# Side-chain substitutions in a minibinder against a DUF1844 protein

The target is a DUF1844 domain-containing protein from an unclassified Curtobacterium.

Target sequence: MTNITPAAAAARENARTNGGQFGEQQHAEASAGVVRPLPKPEDFHQDFADAVRDADRAANGDSNDDEHDALIDLNAAAEGYLEAHRRAGTLDLDSIVTGPNGQQQPSFHAALKRMVDRTEEVTGDDGSNDDEFDHLNNFKEVVRSHFDLPEDDED

Starting binder sequence: SLYFLTEEERKYYRDAAKYVMNSKELLDRLLRRERVYVRKVYDYLSALEKGEKPKDSVPVFEVLLEHFKEIIKMLQ

Computed backbone of the complex, before any changes:
Amino acid sequence: MTNITPAAAAARENARTNGGQFGEQQHAEASAGVVRPLPKPEDFHQDFADAVRDADRAANGDSNDDEHDALIDLNAAAEGYLEAHRRAGTLDLDSIVTGPNGQQQPSFHAALKRMVDRTEEVTGDDGSNDDEFDHLNNFKEVVRSHFDLPEDDED
Amino acid sequence: SLYFLTEEERKYYRDAAKYVMNSKELLDRLLRRERVYVRKVYDYLSALEKGEKPKDSVPVFEVLLEHFKEIIKMLQ
């Protein structure tokens, strides 16, 4: 099933399981509508800028909900960006690069992938708000450094 | 940014997200990040229904929606 009809596919499975909690749904013909281009890596740049700004604001605030929201948005931008590079054949998880301080370090894509994996850990069953906060701060700085994004202190 | 859901799909996913958000039983089965995915999908589709600009971009919403589809599958 395409990603635009997984609920329809689940509805067909639910016919065998007494209809399920989401009820029966006629298969949507999403592909009968307008075909849209898949996102390219550059389509996420503004998302990263917005997500880092929101992460700065959440880190300076008192709301766990704002921290959760900022972390999820940042992580979703990273997931989409990496998938867009995978589709383009430009995903590079293996290279070692020389960082600004002269030290060897993983590629940006590898660093992002580790941030995405860490998000799953801190937002899982055993995660805590403190772990999420620490991770949000690390994640936003990895992204800020790579794209040379400003700190948002113009409020 | 591009919108790729039919109106029927938008209504279905919005109503499904609303249903999950209003069910303590279903929410209790979700991880912390999954509850946020549900809320963000609902917020996005509700904004579209109201003629408002959603907070998230189309590319980010596509990622959030994929997570929500996996949640629906798991809850069934």
């Amino acid at each position: 099933m395409t990603n635009i009809t997984p609920a329809a596919a689940a509805a067909r499975e639910n016919a065998r399981t007494n209809g399920g909690q989401f009820g029966e749904q006629q298969h949507a013909e999403a592909s009968a509508g307008v075909v849209r281009p898949l996102p390219k890596p550059e389509d996420f740049h503004q998302d990263f800028a917005d997500a880092v700004r929101d992460a700065d604001r959440a880190a300076n605030g008192d709301s766990n909900d704002d921290e959760h929201d900022a972390l999820i948005d940042l992580n979703a931008a990273a997931e989409g960006y990496l998938e867009a590079h995978r589709r383009a054949g430009t995903l590079d998880l293996d290279s070692i690069v020389t960082g600004p301080n002269g030290q060897q370090q993983p590629s940006f894509h590898a660093a992002l992938k580790r941030m995405v994996d860490r998000t799953e850990e801190v937002t899982g069953d055993d995660g805590s708000n403190d772990d999420e906060f620490d991770h949000l701060n690390n994640f936003k700085e990895v992204v800020r450094s790579h794209f040379d994004l400003p700190e948002d202190d113009e409020d | 940014s591009l919108y790729f859901l039919t109106e029927e799909e938008r209504k279905y996913y919005r109503d499904a997200a609303k249903y999950v958000m209003n069910s303590k039983e279903l929410l209790d089965r979700l991880l912390r990040r999954e509850r946020v995915y549900v809320r963000k999908v609902y917020d996005y589709l509700s904004a579209l229904e109201k003629g408002e600009k959603p907070k998230d971009s189309v590319p980010v919403f596509e990622v959030l929606l994929e997570h929500f589809k996996e949640i629906i599958k798991m809850l069934q």

All structures here are modeled, and every effect on binding is a prediction rather than a measurement.

## 1. Lysine 55 to glycine

With lysine 55 changed to glycine, predicted binding is much weaker than for the starting design, which remains the reference. The binder's Lys55 lies in a loop and forms a salt bridge with target Asp54. Glycine removes the charge and frees the backbone. Either could be costly, but the mutant cannot be placed reliably on the target.

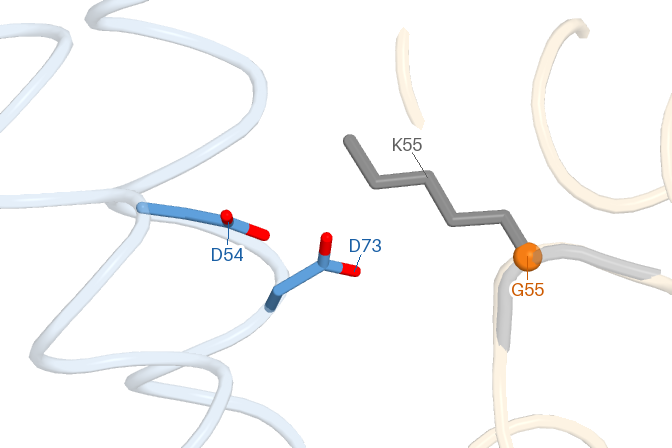
Lysine 55 to glycine, overlaid on the earlier pose, with the old side chain gray, the new residue orange, and target Asp54 and Asp73 blue. The close-ups each come from a single predicted structure, whose polar contacts are dashed; the description keeps to bonds found in a majority of the models.

## 2. Arginine 33 to lysine

For arginine 33 to lysine, the predicted outcome is a loss of affinity. Arg33, in the binder's third helix, rests against target Glu120 and Thr123, holding Glu120 by both a salt bridge and a backbone hydrogen bond. In a shifted pose, lysine keeps the bridge but loses the hydrogen bond, suggesting that charge alone cannot replace arginine's branched array of donors.

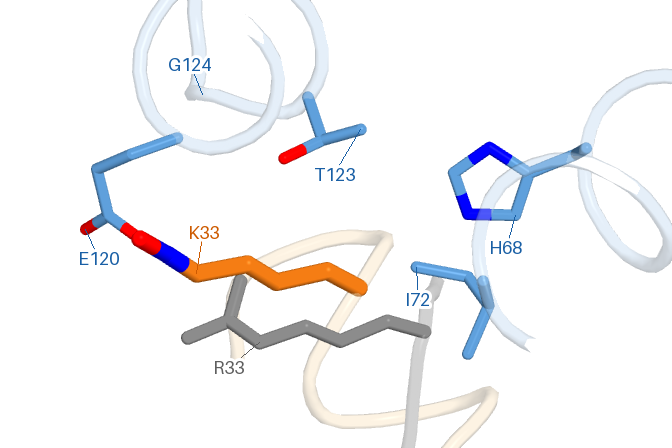
Arginine 33 to lysine, with target His68, Ile72, Glu120 and Thr123.

## 3. Arginine 32 to serine

The arginine 32 to serine mutant is predicted to engage the target far less strongly than the reference. From the third helix, binder Arg32 pairs with target Glu132 and hydrogen-bonds to Asn129 and the backbone of Val122 and Gly127. Serine only grazes target His68 and Thr123, apparently too short to sustain this network. The binder also shifts, losing first-helix contacts with target Phe22 and Gln25.

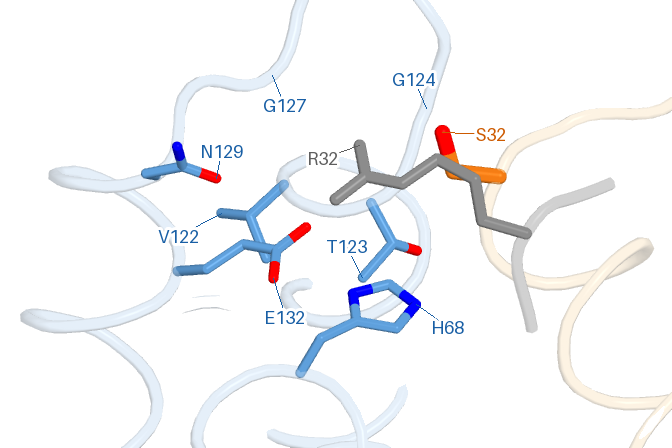
Arginine 32 to serine, with target His68, Val122, Gly127, Asn129 and Glu132.

## 4. Proline 59 to glutamate

Once proline 59 becomes glutamate, the binder is expected to grip the target much more loosely than the reference does. Pro59, in the binder's fourth helix, lies against target Pro39 and Phe44. No dependable pose emerges for the mutant, but a flexible, charged side chain is probably a poor replacement for a compact ring on this nonpolar patch.

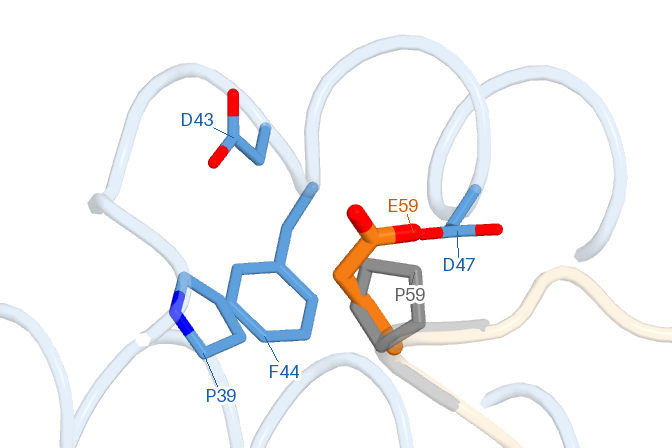
Proline 59 to glutamate, overlaid on the earlier pose, with target Pro39, Asp43, Phe44 and Asp47.

## 5. Arginine 33 to glutamine

With arginine 33 changed to glutamine, modeled engagement of the target is far worse than for the reference. The mutant's position is uncertain, so its contacts are unknown. Glutamine can donate hydrogen bonds but cannot form arginine's salt bridge with target Glu120, which may explain why it fares worse than lysine.

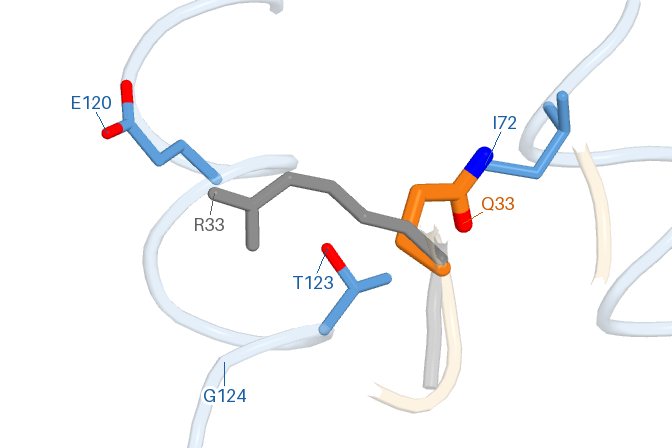
Arginine 33 to glutamine, overlaid on the earlier pose, with target Ile72, Glu120 and Thr123.

## 6. Tyrosine 13 to phenylalanine

With tyrosine 13 changed to phenylalanine, predicted binding is stronger, and this mutant becomes the reference. The substitution removes a hydroxyl from the binder's first helix. Neither ring touches the target consistently, so direct contacts do not explain the gain.

The pose does shift. Binder Arg32 releases the backbone of target Val122 and Gly127, and instead pairs with Asp65, leans on His68 and hydrogen-bonds to the Asn64 backbone. Binder Val20 loses its contact with target Phe22.

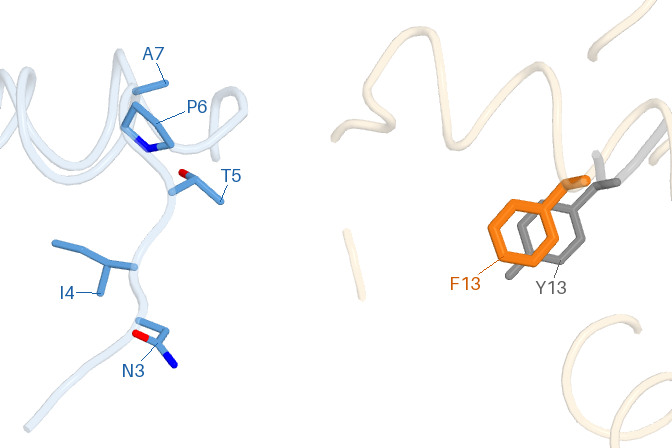
Tyrosine 13 to phenylalanine, with target residues Asn3 through Ala7.

## 7. Leucine 31 to isoleucine

Changing leucine 31 to isoleucine brings a predicted loss of affinity. This binder loop residue only brushes target Asp125, and isoleucine adds equally faint contacts with Thr123 and Gly124. These hardly account for the loss, though branching nearer the backbone might disturb the binder's neighboring arginines.

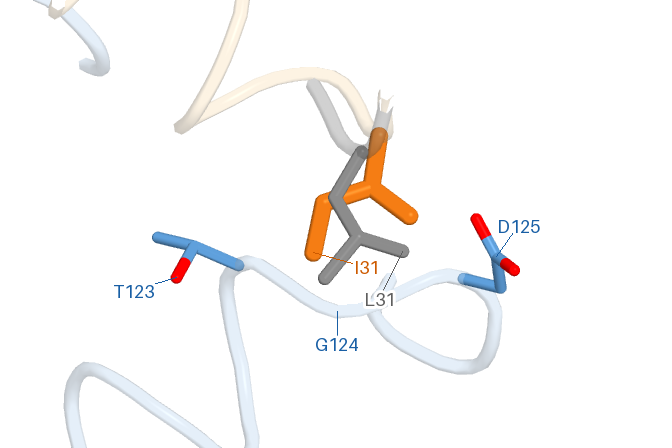
Leucine 31 to isoleucine, overlaid in the new pose, with target Thr123, Gly124 and Asp125.

## 8. Valine 60 to arginine

The valine 60 to arginine mutant is predicted to bind far less strongly than the reference. Val60, in the binder's fourth helix, sits against target Asp47. Arginine adds a salt bridge there and reaches target Asp73 and Ala76, but the binder shifts: its Arg32 loses target Asn64 and Asp65, and its Arg33 loses the hydrogen bond to the Thr123 backbone. The larger side chain seems to gain locally at the expense of distant contacts.

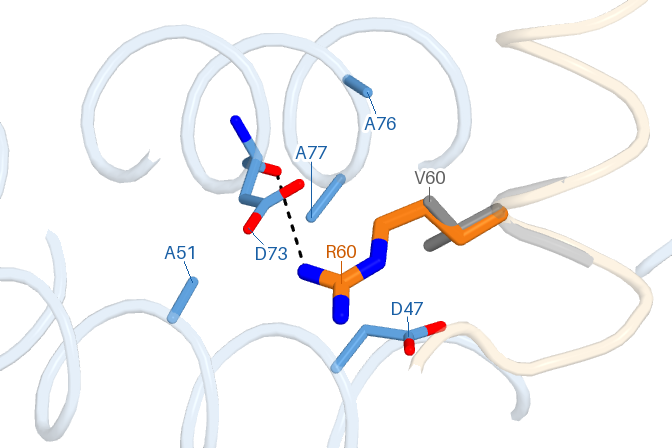
Valine 60 to arginine, overlaid in the new pose, with target Asp47, Asp73 and Ala76.

## 9. Proline 59 to tryptophan

Once proline 59 becomes tryptophan, the predicted grip is much looser than that of the reference. The binder adopts a different pose, in which residue 59 leaves target Pro39 and Phe44 for a surface including Pro106, Met115 and Val142. Taken with the glutamate mutant, this suggests that proline's size and rigidity matter, and that hydrophobicity alone is insufficient.

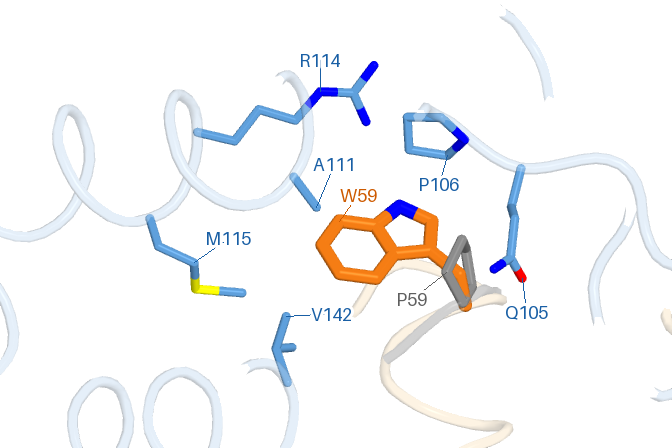
Proline 59 to tryptophan, overlaid in the new pose, with target Gln105, Pro106, Met115 and Val142.

## 10. Arginine 32 to serine, alongside Phe13

With arginine 32 changed to serine in the Phe13 binder, modeled engagement is far worse than for the reference. Arginine's partners are now target Asn64, Asp65, His68 and Asn129, and serine retains only a glancing contact with His68. Reach and charge appear important in either arrangement.

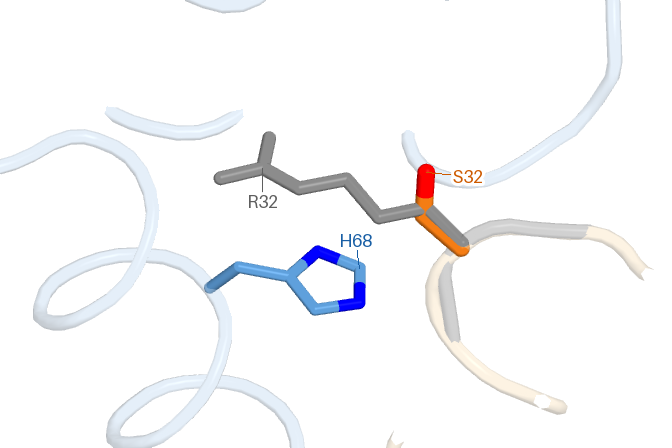
Arginine 32 to serine, overlaid in the new pose, with target His68.

## 11. Lysine 40 to glutamine

With lysine 40 changed to glutamine, predicted binding is much weaker than for the reference. Lys40 extends from the binder's third helix to form a salt bridge with target Asp73. The mutant has no well-defined placement, but losing a positive charge opposite this acidic helix is a plausible cause.

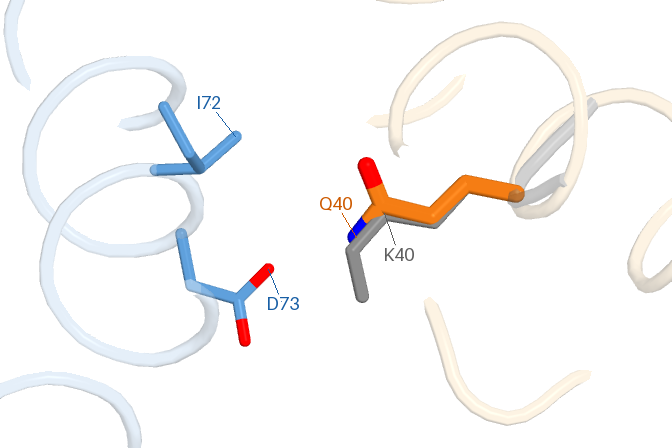
Lysine 40 to glutamine, overlaid on the earlier pose, with target Ile72 and Asp73.

## 12. Arginine 32 to proline

For arginine 32 to proline, the predicted outcome is a large loss of affinity. The polar links to target Asn64, Asp65 and Asn129 disappear, and the binder docks differently, with proline against target Phe44, Asp47 and Ala76. Proline offers neither charge nor hydrogen-bond donors, so it probably cannot anchor the original arrangement.

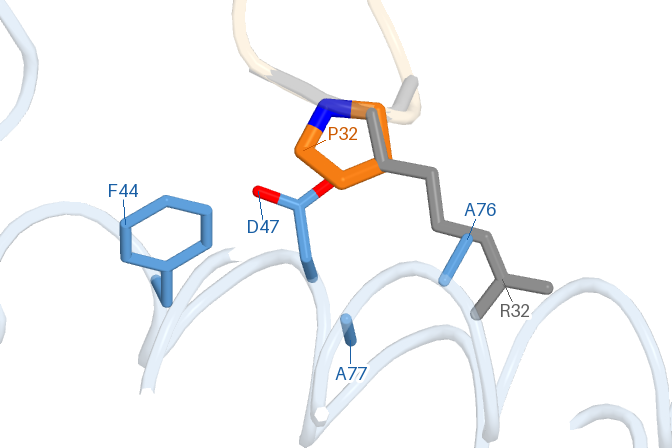
Arginine 32 to proline, overlaid in the new pose, with target Phe44, Asp47 and Ala76.

## 13. Serine 57 to alanine

The serine 57 to alanine mutant is predicted to engage the target far less strongly than the reference. Ser57, in a binder loop, hydrogen-bonds to target Asp47, which alanine scarcely reaches. The pose shifts, and binder Arg32 exchanges target Asn64, Asp65 and His68 for Glu132. The small hydroxyl may help position the whole binder.

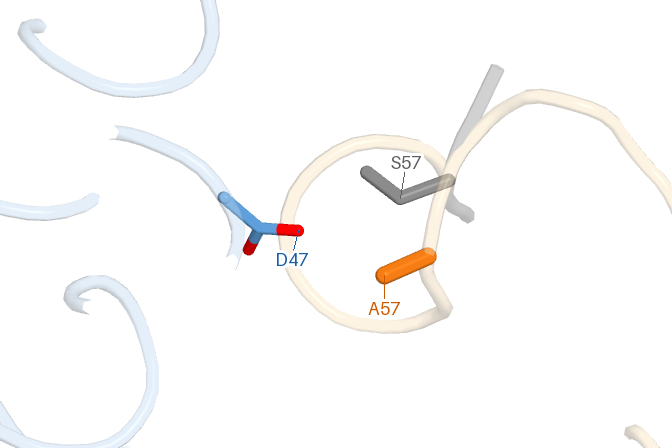
Serine 57 to alanine, with target Asp47.

## 14. Arginine 33 to proline

Once arginine 33 becomes proline, the binder is expected to hold the target much more loosely than the reference does. Proline lies against target His68 and Thr123, but the salt bridge to Glu120 and the hydrogen bonds to Thr123 are gone. As with glutamine, the missing charge probably matters, and proline may also strain the helix.

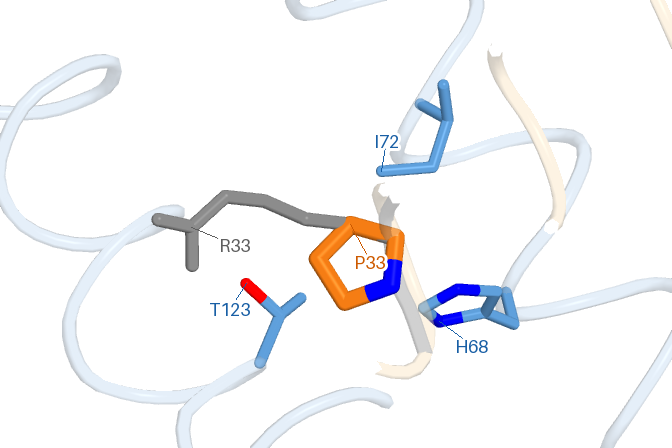
Arginine 33 to proline, overlaid in the new pose, with target His68, Ile72 and Thr123.

## 15. Serine 57 to glutamine

With serine 57 changed to glutamine, modeled engagement is far worse than for the reference. Glutamine touches target Asp47 without reproducing serine's hydrogen bond. Read alongside the alanine mutant, this suggests that the site needs a donor held close to the binder's backbone.

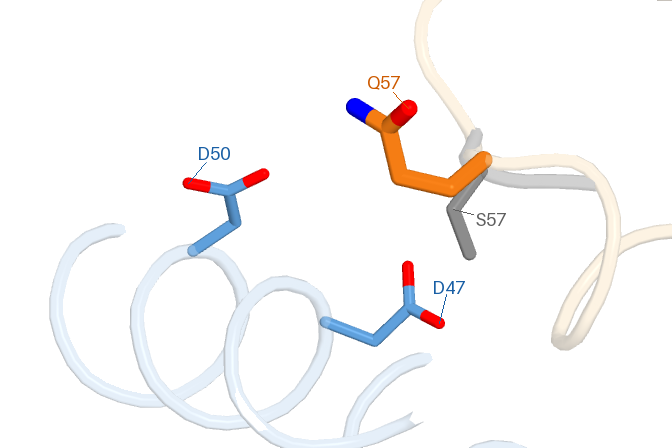
Serine 57 to glutamine, overlaid in the new pose, with target Asp47 and Asp50.

## 16. Tyrosine 44 to phenylalanine

With the binder's tyrosine 44 changed to phenylalanine, predicted binding is stronger, and the substitution joins Phe13 in a new reference. Neither side chain at this third-helix position makes a lasting target contact. As the pose adjusts, binder Glu9 meets target Gln25 and binder Arg33 leaves target Ile72. The contacts offer no clear explanation, and the benefit may arise within the binder itself.

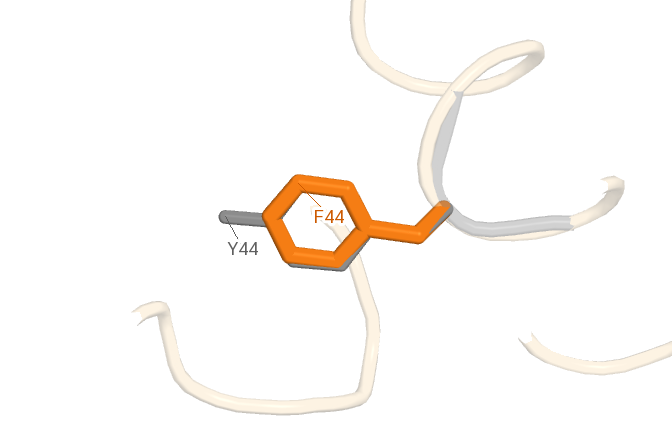
Tyrosine 44 to phenylalanine, overlaid in the new pose, with no target residue near enough to show.

## 17. Phenylalanine 13 to tyrosine

Changing phenylalanine 13 back to tyrosine gives a predicted loss of affinity against the reference. Binder Phe13 lightly touches target His27, whereas tyrosine has no consistent partner, and binder Glu9 loses its contact with target Gln25. The preference for phenylalanine thus holds with either residue at binder position 44, though its cause remains uncertain.

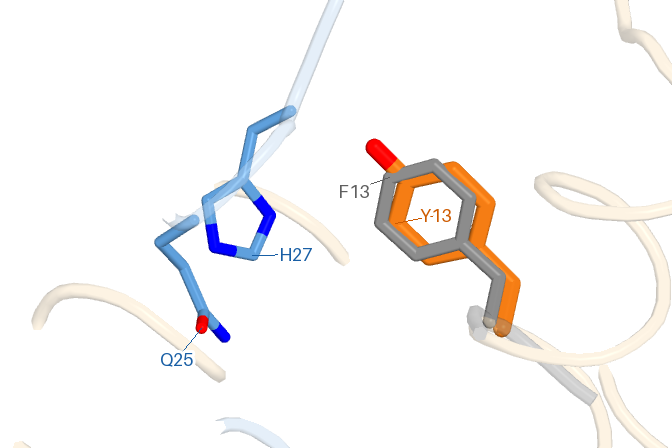
Phenylalanine 13 to tyrosine, with target Gln25 and His27.

## 18. Arginine 32 to serine, alongside Phe13 and Phe44

The arginine 32 to serine mutant is predicted to bind far less strongly than the reference. Serine finds a hydrogen bond to the backbone of target Thr123, but gives up the Asp65 salt bridge, the His68 contact and the Asn129 hydrogen bond. The new bond apparently cannot replace what the long, charged side chain supplies.

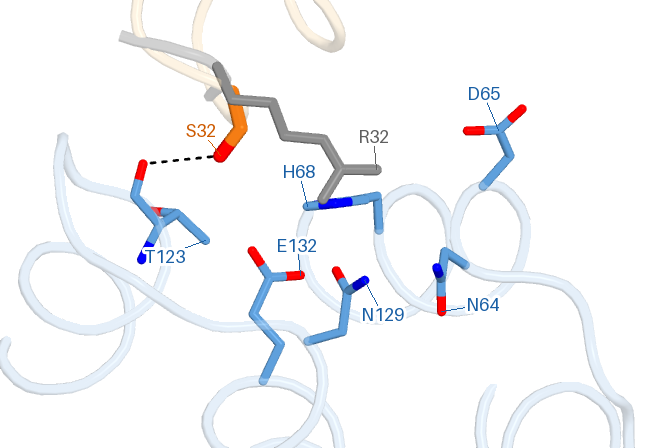
Arginine 32 to serine, with target Asp65, His68, Thr123 and Asn129.

## What the predictions favor

The best design is mutant 16, which carries tyrosine 13 to phenylalanine and tyrosine 44 to phenylalanine. Its predicted binding is far better than that of the starting design, and its interface is modeled with confidence.

Final binder sequence: SLYFLTEEERKYFRDAAKYVMNSKELLDRLLRRERVYVRKVYDFLSALEKGEKPKDSVPVFEVLLEHFKEIIKMLQ

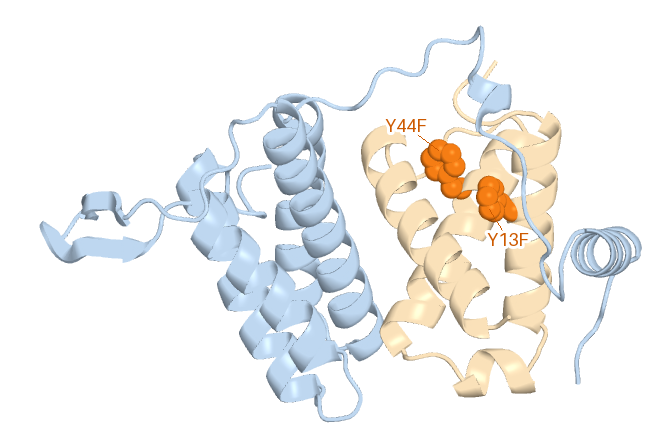
The final complex, with the target pale blue, the binder pale orange and the substituted binder side chains Phe13 and Phe44 as orange spheres.

The predictions favor well-placed positive charges against this acidic target. Binder positions 32 and 33 prefer arginine, which combines salt bridges to target Asp65 and Glu120 with hydrogen bonds to Asn129 and Thr123. Lysine is favored at binder positions 40 and 55, both paired with target Asp73 in the final model.

Compact side chains are favored nearby: the binder's Ser57 hydroxyl and Val60 at target Asp47, and its Pro59 ring against target Pro39 and Phe44. At binder positions 13 and 44, phenylalanine is preferred to tyrosine despite little or no target contact. The model also sets binder Tyr12 and Val20 against target Phe22, and binder Val36 and Tyr37 against target Ile72, although no substitution tests these.

The predictions argue against neutralizing the basic residues, enlarging the compact ones, removing the Ser57 hydroxyl or exchanging binder Leu31 for isoleucine. Even an added salt bridge can accompany much weaker predicted binding when established contacts are lost elsewhere.